# Shaping a nanobody against a DUF465 protein

The target is a DUF465 domain-containing protein from unclassified Acidobacteriota.

Target sequence: MPNLEALRAELMANHDEFRSLAEEHRKCEARLQELHAKSLLSQEDEIQEKQIKVHKLRLKDRMEQLLREHRAASVGS

Starting nanobody, numbered sequentially along the chain: QVQLVEYGGGSVQAGGYLRLSCVASGSTSNIDLMGWYRQAPGKERELVASILTVGITNYADSVKGRFTISRDNAKNTVYLQMNSLKPEDTAVYYCAAIRLLSSGTNYWGQGTQVTVSS

This is the structural model for those sequences.
């Protein structure tokens, strides 16, 4: 099947939106790791955790959409 | 630090509309996530809508199709267009801003009242 690692590397190098999405996704992961390392979450922490999990998923979904669109576009060349 | 000021709250009849705005000032670089929460008397604060710098949005199910969040990154402003308002939308609406890499510092506005009468 197609080499997703090569496709991701190409978009990271050449696609501004994909890079921004990936950076935001990494920030979401880092914040979630920080929250999960706490022994006690405040109410504000719990609100933030829920939001970040949803946004992390939507970032991933958008990045996957861009990968599919890039693959489809390259078939037409 | 970041200061958030909400505008646009008020009273309207059911079926009406309001547009909220929230202006962030101070050290506003690297605010990743902005959004709107609401709290009705006797209830917990709940998400209404949120938006990342990259434009990805999230909405509570109760407001999908009626509310639209948008963001002007150059003005550090987030907007909430509220259409087809219902009495159950009555609450204090709070603007929030989050830097993901700031050790969890959340910034909140003081809130603006929205009242929807039947």
């Amino acid at each position: 099947m197609p080499n997703l690692e090569a496709l991701r590397a190409e978009l990271m190098a050449n696609h501004d939106e994909f890079r921004s999405l990936a950076e935001e996704h990494r920030k979401c992961e880092a914040r979630l790791q920080e929250l999960h390392a706490k022994s006690l979450l405040s109410q504000e922490d719990e609100i933030q955790e829920k939001q970040i999990k949803v946004h992390k998923l939507r970032l991933k979904d958008r990045m996957e959409q861009l990968l599919r669109e890039h693959r489809a576009a390259s078939v037409g060349s | 630090q970041v200061q958030l000021v909400e505008y646009g709250g008020g009273s309207v009849q059911a079926g009406g509309y309001l547009r909220l705005s929230c202006v962030a000032s101070g050290s506003t670089s690297n605010i990743d996530l902005m959004g709107w929460y609401r709290q009705a008397p006797g209830k917990e604060r709940e998400l209404v809508a949120s938006i990342l710098t990259v434009g990805i949005t999230n909405y509570a199910d109760s407001v999908k199709g009626r509310f639209t969040i948008s963001r002007d990154n150059a003005k550090n402003t987030v907007y909430l267009q509220m259409n087809s308002l219902k009495p159950e939308d009555t609450a204090v609406y709070y603007c929030a801003a989050i830097r993901l890499l700031s050790s969890g510092t959340n910034y909140w506005g003081q809130g603006t009242q929205v009242t929807v009468s039947s």

Every structure and binding effect described here is computed, and none is measured.

## CDR2 and its neighbouring loops

In the starting binder, Leu33 rests on target Gln51 and His55, Val54 covers target Ser20, Leu21 and Glu24, and Asn106 hydrogen-bonds to target Gln48. Does binding survive Leu33Ile + Val54Gly + Asn106Asp intact?

No, it is predicted to weaken, so the start remains the working design. Asp106 keeps the hydrogen bond and adds a salt bridge to target Arg31, but Ile33 only grazes the target and Gly54 has no stable contact. The lost packing may outweigh the new charge pair.

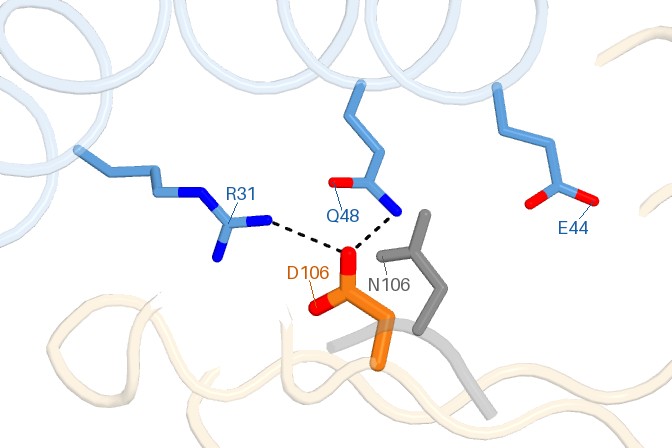
Asn106Asp near target Arg31, Glu44 and Gln48, with the old side chain gray, the new one orange and target residues blue. Dashes in these pictures mark polar contacts in a single prediction; the discussion ignores those that don't recur across predictions.

Binder Leu52 lies against target His55 and Leu59, while Thr57 skims target His55 and Arg58, and Ser103 skims target Arg31 and Glu34. What is the verdict on Leu52Val + Thr57Ile + Ser103Trp?

Strongly detrimental, by prediction. Val52 meets target Glu24 and His55 but no longer Leu59, and the other two remain peripheral. Valine's shorter reach may contribute, though this trial cannot isolate it.

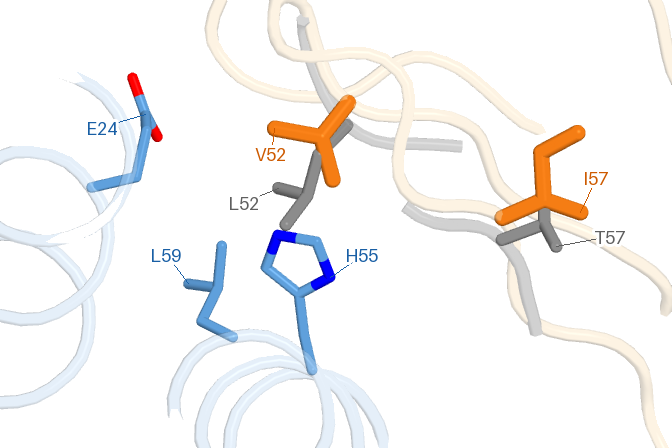
Leu52Val + Thr57Ile with target Glu24, His55 and Leu59.

Does Thr57Lys alone, replacing that light touch on target His55 and Arg58, weaken or strengthen the association?

It does neither in the model, and is not kept. Lys57 bonds to target Arg58 through its backbone, which requires no particular side chain, while binder Ile56 loses target Arg62.

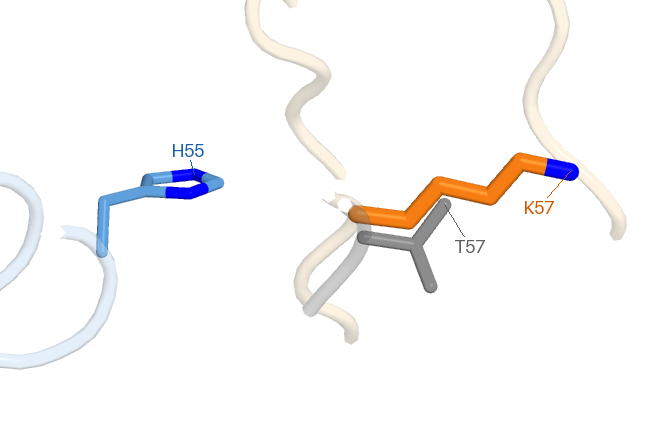
Thr57Lys with target His55.

## The CDR3 tip and the CDR1–CDR2 face

Binder Ser50 hydrogen-bonds to target Gln51 and His55, Leu100 nestles among target Lys27, Cys28, Arg31 and Ile52, and Gly104 brushes target Arg31 and Gln48. Is binding preserved in the Ser50Ala + Leu100Trp + Gly104Gln variant?

No, predicted binding is reduced. Trp100 keeps leucine's partners and adds target Glu24 and Gln48, but Gln104 finds no lasting partner and Ala50 lacks the hydroxyl for serine's bonds. Losing those bonds may cost more than the large ring supplies.

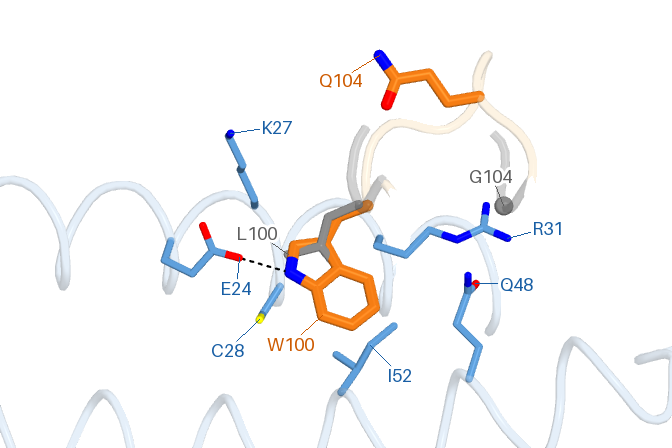
Leu100Trp + Gly104Gln with target Glu24, Lys27, Cys28, Arg31, Gln48 and Ile52.

Binder Asp32 forms a salt bridge with target Lys27, close to the like-charged Glu24. Leu52 sits on target His55 and Leu59, and Ile98 on target Gln48. Does binding come through Asp32Ser + Leu52Tyr + Ile98Leu intact?

No, it is expected to weaken greatly. The binder cannot be placed reliably, so there are no new contacts to explain the result.

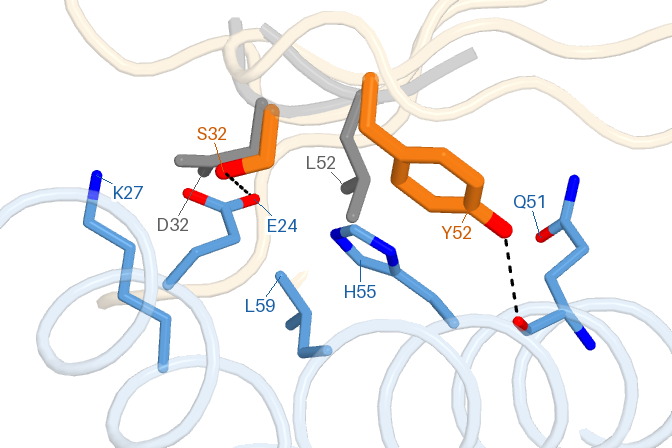
Leu52Tyr + Asp32Ser with target Glu24, Lys27, Gln51, His55 and Leu59.

Binder Thr57 and Gly104 lie at the fringe, by target Arg58 and Arg31 respectively, whereas Leu100 fills the patch around target Cys28 and Ile52. What is the verdict on Thr57Gln + Leu100Pro + Gly104Met?

Very detrimental in the calculation. Gln57 makes a backbone bond to target Arg58 and Met104 leans on target Arg31, but Pro100 holds only target Lys27 and Arg31. Proline probably reaches too little of the patch, and may also constrain the loop.

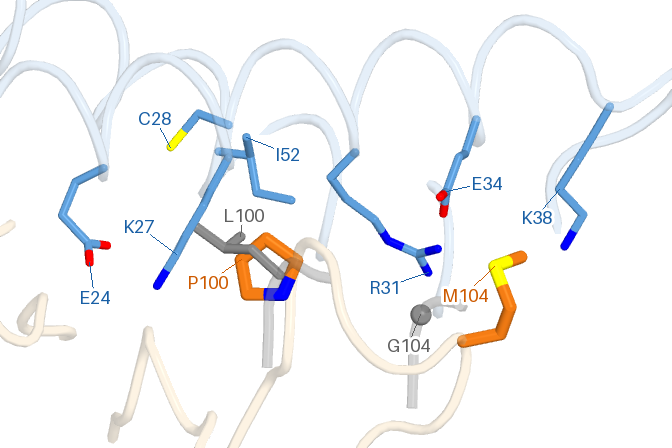
Leu100Pro + Gly104Met with target residues including Lys27, Cys28, Arg31 and Ile52.

Binder Leu33 contacts target Gln51 and His55, Val54 contacts target Ser20, Leu21 and Glu24, and Ile56 contacts target Leu21, Arg58 and Arg62. Does Leu33Asp + Val54Leu + Ile56Glu weaken or strengthen the association?

It weakens it sharply, by prediction, and no trustworthy arrangement emerges. One possible reason is that two carboxylates, costly to strip of water, replace hydrophobic packing groups.

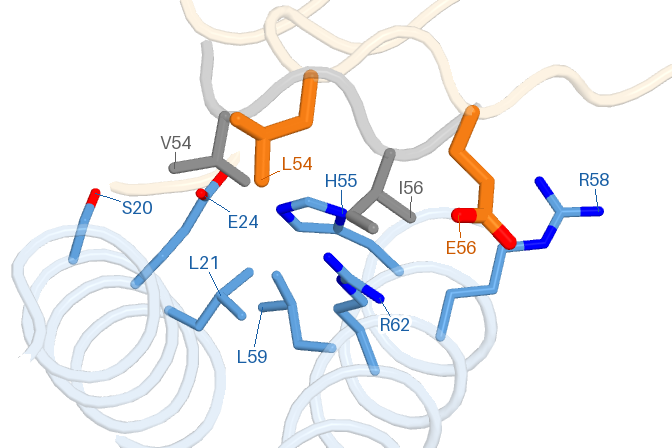
Ile56Glu + Val54Leu with target residues including Leu21, Glu24, Arg58 and Arg62.

Binder Ile51 just reaches target His55, Leu100 occupies its patch by target Cys28, and Asn106 bonds to target Gln48. Is binding preserved with Ile51His + Leu100Gln + Asn106Leu?

No, modelled binding falls. Leu106 settles against target Glu44 and Gln48, but neither His51 nor Gln100 holds a contact. The patch vacated by Leu100 seems the likeliest cause.

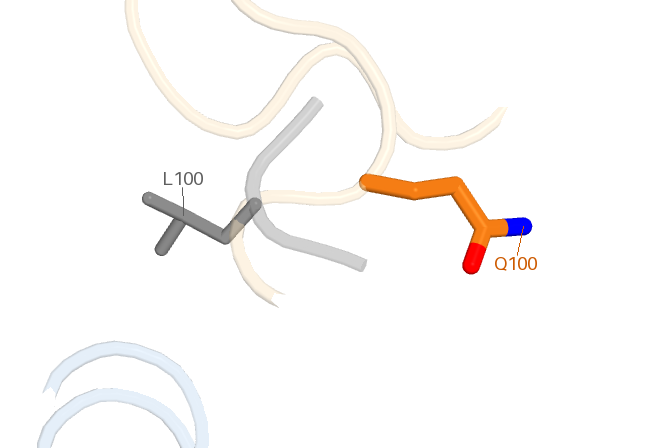
Leu100Gln, with the old binder laid onto the new pose and no target residue near enough to draw.

## The flank of CDR3 and the edge of CDR2

Binder Gly104 makes only glancing contact with target Arg31 and Gln48. Does binding survive Gly104Asp intact?

Yes, and it is predicted to improve, so this becomes the working design. Asp104 still only skims those residues, while binder Thr53 gains packing on target Glu24, and Asn106 on target Gln48. A small shift in seating or distant attraction to target Arg31 could help, but aspartate's own contacts do not explain the gain.

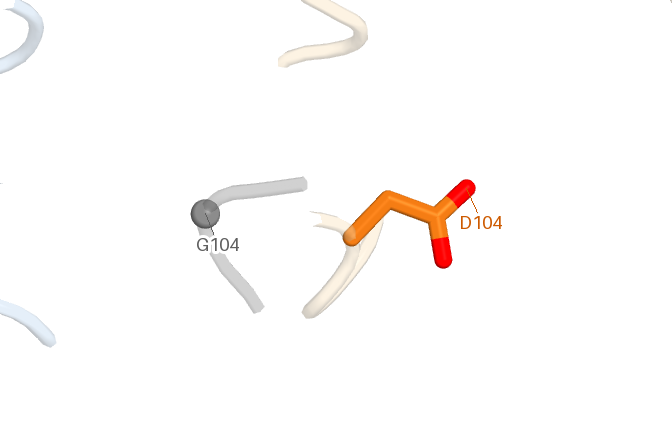
Gly104Asp, with the old binder laid onto the new pose and no target residue near enough to draw.

Binder Leu33 now rests on target His55, Thr105 grazes target Gln48, and Asn106 hydrogen-bonds to target Glu44 and Gln48. What is the verdict on Leu33Ile + Thr105Ala + Asn106Leu?

Beneficial in the model, and all three are carried forward. Ile33 keeps target His55, Ala105 stays marginal, and Leu106 spreads over target Glu44, Ile47 and Gln48. Even polar side chains have carbon stems that leucine can cover, which may explain the gain. Still, Leu33Ile and Asn106Leu each appear in an earlier losing combination, and no substitution earns sole credit.

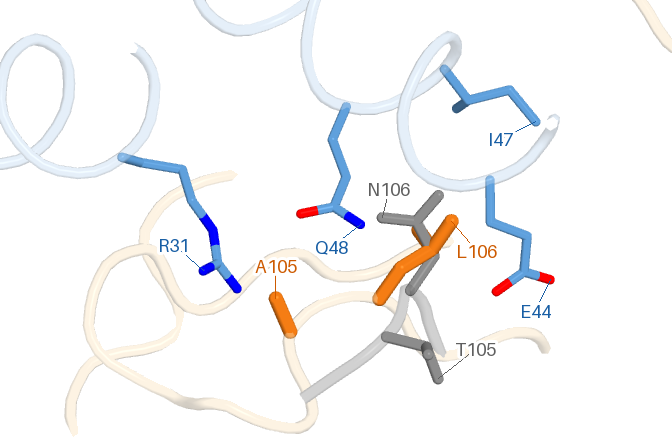
Asn106Leu + Thr105Ala with target Arg31, Glu44, Ile47 and Gln48.

Binder Thr53 leans on target Glu24, Ile56 lies on target Arg58 and Leu59, and Tyr59 brushes target Arg58. Does Thr53Ser + Ile56Tyr + Tyr59Asn weaken or strengthen the association?

It weakens the computed association. Ser53 hydrogen-bonds to target Glu24, and Tyr56 lies on target Leu21, Leu59 and Arg62. However, Tyr56 gives up packing on target Arg58, Asn59 has no firm contact, and binder Val54 loses target Glu24, so the exchange may be a poor one.

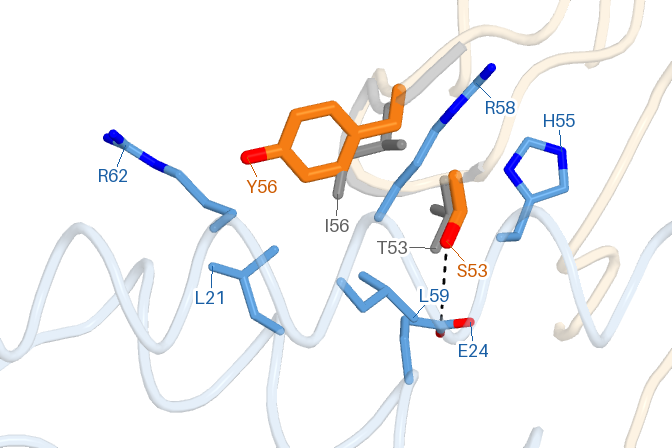
Ile56Tyr + Thr53Ser with target Leu21, Glu24, His55, Arg58, Leu59 and Arg62.

The backbone of binder Ser102 bonds to target Arg31, Ser103 grazes that arginine, and Asp104 now has no consistent partner. Is binding preserved in the Ser102Gly + Ser103Gly + Asp104Gly variant?

Preserved and improved, by prediction, making this the working design. The backbone bond to target Arg31 passes to Gly103, Gly102 sits free, and Gly104 skims target Arg31 and Gln48. Glycines may let the loop turn more comfortably, and the aspartate adopted earlier is dispensable in this setting.

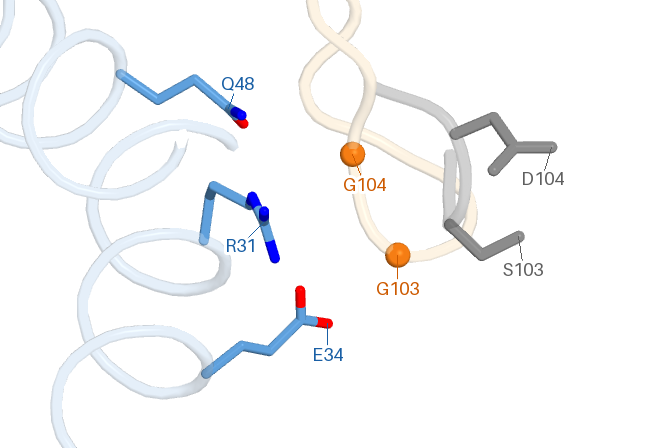
Ser103Gly + Asp104Gly with target Arg31, Glu34 and Gln48.

## The helical surfaces around target Lys27 and His55

Binder Asn30 lightly touches target Lys27, Ile33 meets target His55, and Leu100 still lies among target Lys27, Cys28, Arg31 and Ile52. Does binding survive Asn30Gly + Ile33Val + Leu100Ser intact?

No, predicted binding drops steeply. Val33 retains target His55 and Gly30 loses a marginal contact, while Ser100 hardly reaches the target. A small polar residue is probably a poor substitute for leucine here.

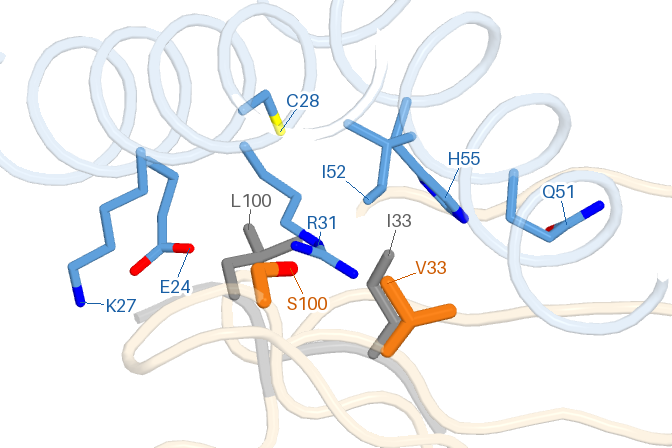
Leu100Ser + Ile33Val with target residues including Lys27, Cys28, Arg31, Ile52 and His55.

Binder Leu52 covers target His55 and Leu59, Gly104 skims target Arg31 and Gln48, and Leu106 spans target Glu44, Ile47 and Gln48. What is the verdict on Leu52Asn + Gly104Glu + Leu106Tyr?

Severely detrimental, as computed. Asn52 bonds to target Glu24 but leaves Leu59, Glu104 finds no stable partner, and Tyr106 keeps only target Gln48. Binder Ser50 also loses its bond to target His55. These losses plausibly outweigh gains such as a bond from binder Tyr37 to target Gln51.

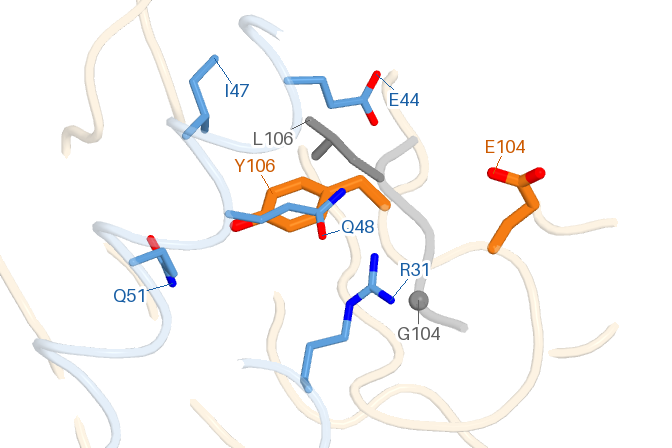
Leu106Tyr + Gly104Glu with target Arg31, Glu44, Ile47, Gln48 and Gln51.

Binder Ile98 presses on target Gln48 and Gln51, with Leu52 on target His55 and Leu59, and Leu100 in the patch around target Cys28. Does Leu52Ile + Ile98Arg + Leu100Thr weaken or strengthen the association?

It is predicted to weaken it greatly, and the binder's placement is too uncertain to read contacts. A bulky charge at binder position 98 and a shortened side chain at 100 are both possible causes.

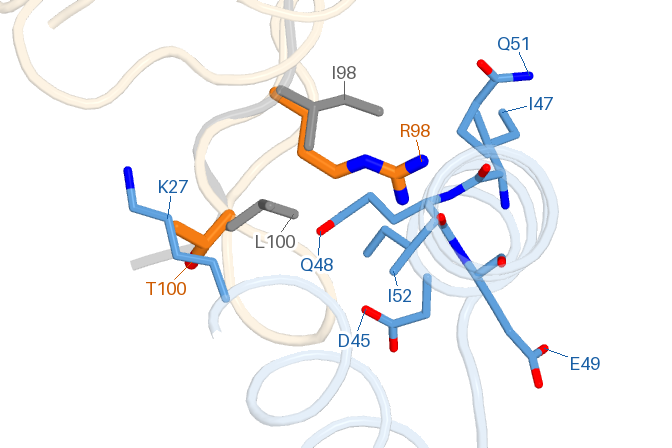
Leu100Thr + Ile98Arg laid onto the earlier design's pose, with target residues including Lys27, Gln48, Gln51 and Ile52.

Binder Ser50 bonds to target Gln51 and His55, beside Leu52 on target His55 and Leu59, and Thr53 on target Glu24. Is binding preserved with Ser50Asn + Leu52His + Thr53His?

Yes, essentially preserved in the model, though the variant is not adopted. Asn50 keeps serine's bonding partners and both histidines hydrogen-bond to target Glu24, while binder Val54 loses its packing. New polar contacts appear to balance lost hydrophobic ones.

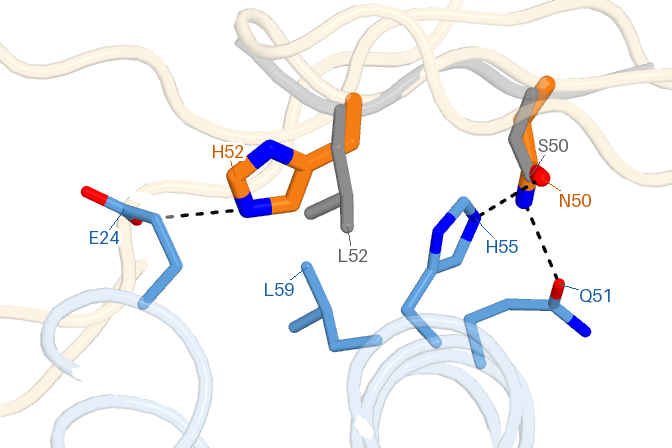
Leu52His + Ser50Asn with target Glu24, Gln51, His55 and Leu59.

Binder Leu101 lies along target Lys27. Does binding survive Leu101Val intact?

Yes, predicted binding is about the same, and the working design stays as it is. Val101 reaches the same lysine, suggesting that a shorter hydrophobic side chain suffices.

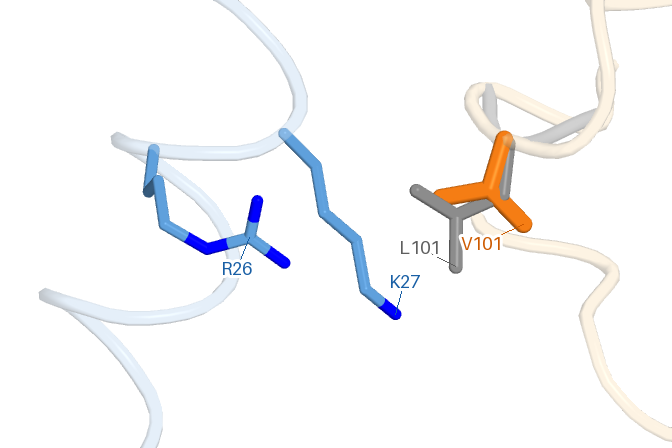
Leu101Val with target Arg26 and Lys27.

## The whole interface

The best design carries Leu33Ile + Ser102Gly + Ser103Gly + Thr105Ala + Asn106Leu, with position 104 back at glycine. It is predicted to bind far better than the start, through a confidently modelled interface.

Final sequence: QVQLVEYGGGSVQAGGYLRLSCVASGSTSNIDIMGWYRQAPGKERELVASILTVGITNYADSVKGRFTISRDNAKNTVYLQMNSLKPEDTAVYYCAAIRLLGGGALYWGQGTQVTVSS

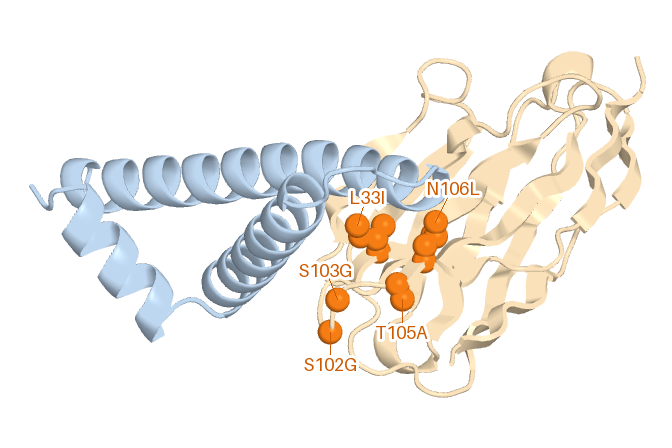
The final complex, with the target pale blue, the binder pale orange and side chains that differ from the start as orange spheres.

The predictions favor medium-sized hydrophobic side chains laid along the target's helices. The clearest case is binder Leu100, among target Lys27, Cys28, Arg31 and Ile52: every variant replacing it fares worse, although each carries other substitutions too. The favored design also sets Leu106 on target Glu44, Ile47 and Gln48, Ile98 on target Gln48 and Gln51, and Ile33 on target His55. In CDR2, binder Leu52, Val54 and Ile56 cover the surface around target Leu21 and Leu59.

Among polar contacts, the predictions favor keeping a hydrogen-bonding side chain at binder position 50 for target Gln51 and His55, Asp32 opposite target Lys27, and a glycine-rich CDR3 turn whose backbone meets target Arg31. Binder positions 57 and 101 tolerate the single substitutions tried, and histidine is tolerated at 52 alongside Asn50 and His53. The combinations to avoid, as modelled, are those that shrink Leu100 or make it polar, remove the side chain of binder Val54, or put charges at binder packing positions 33, 56 and 98.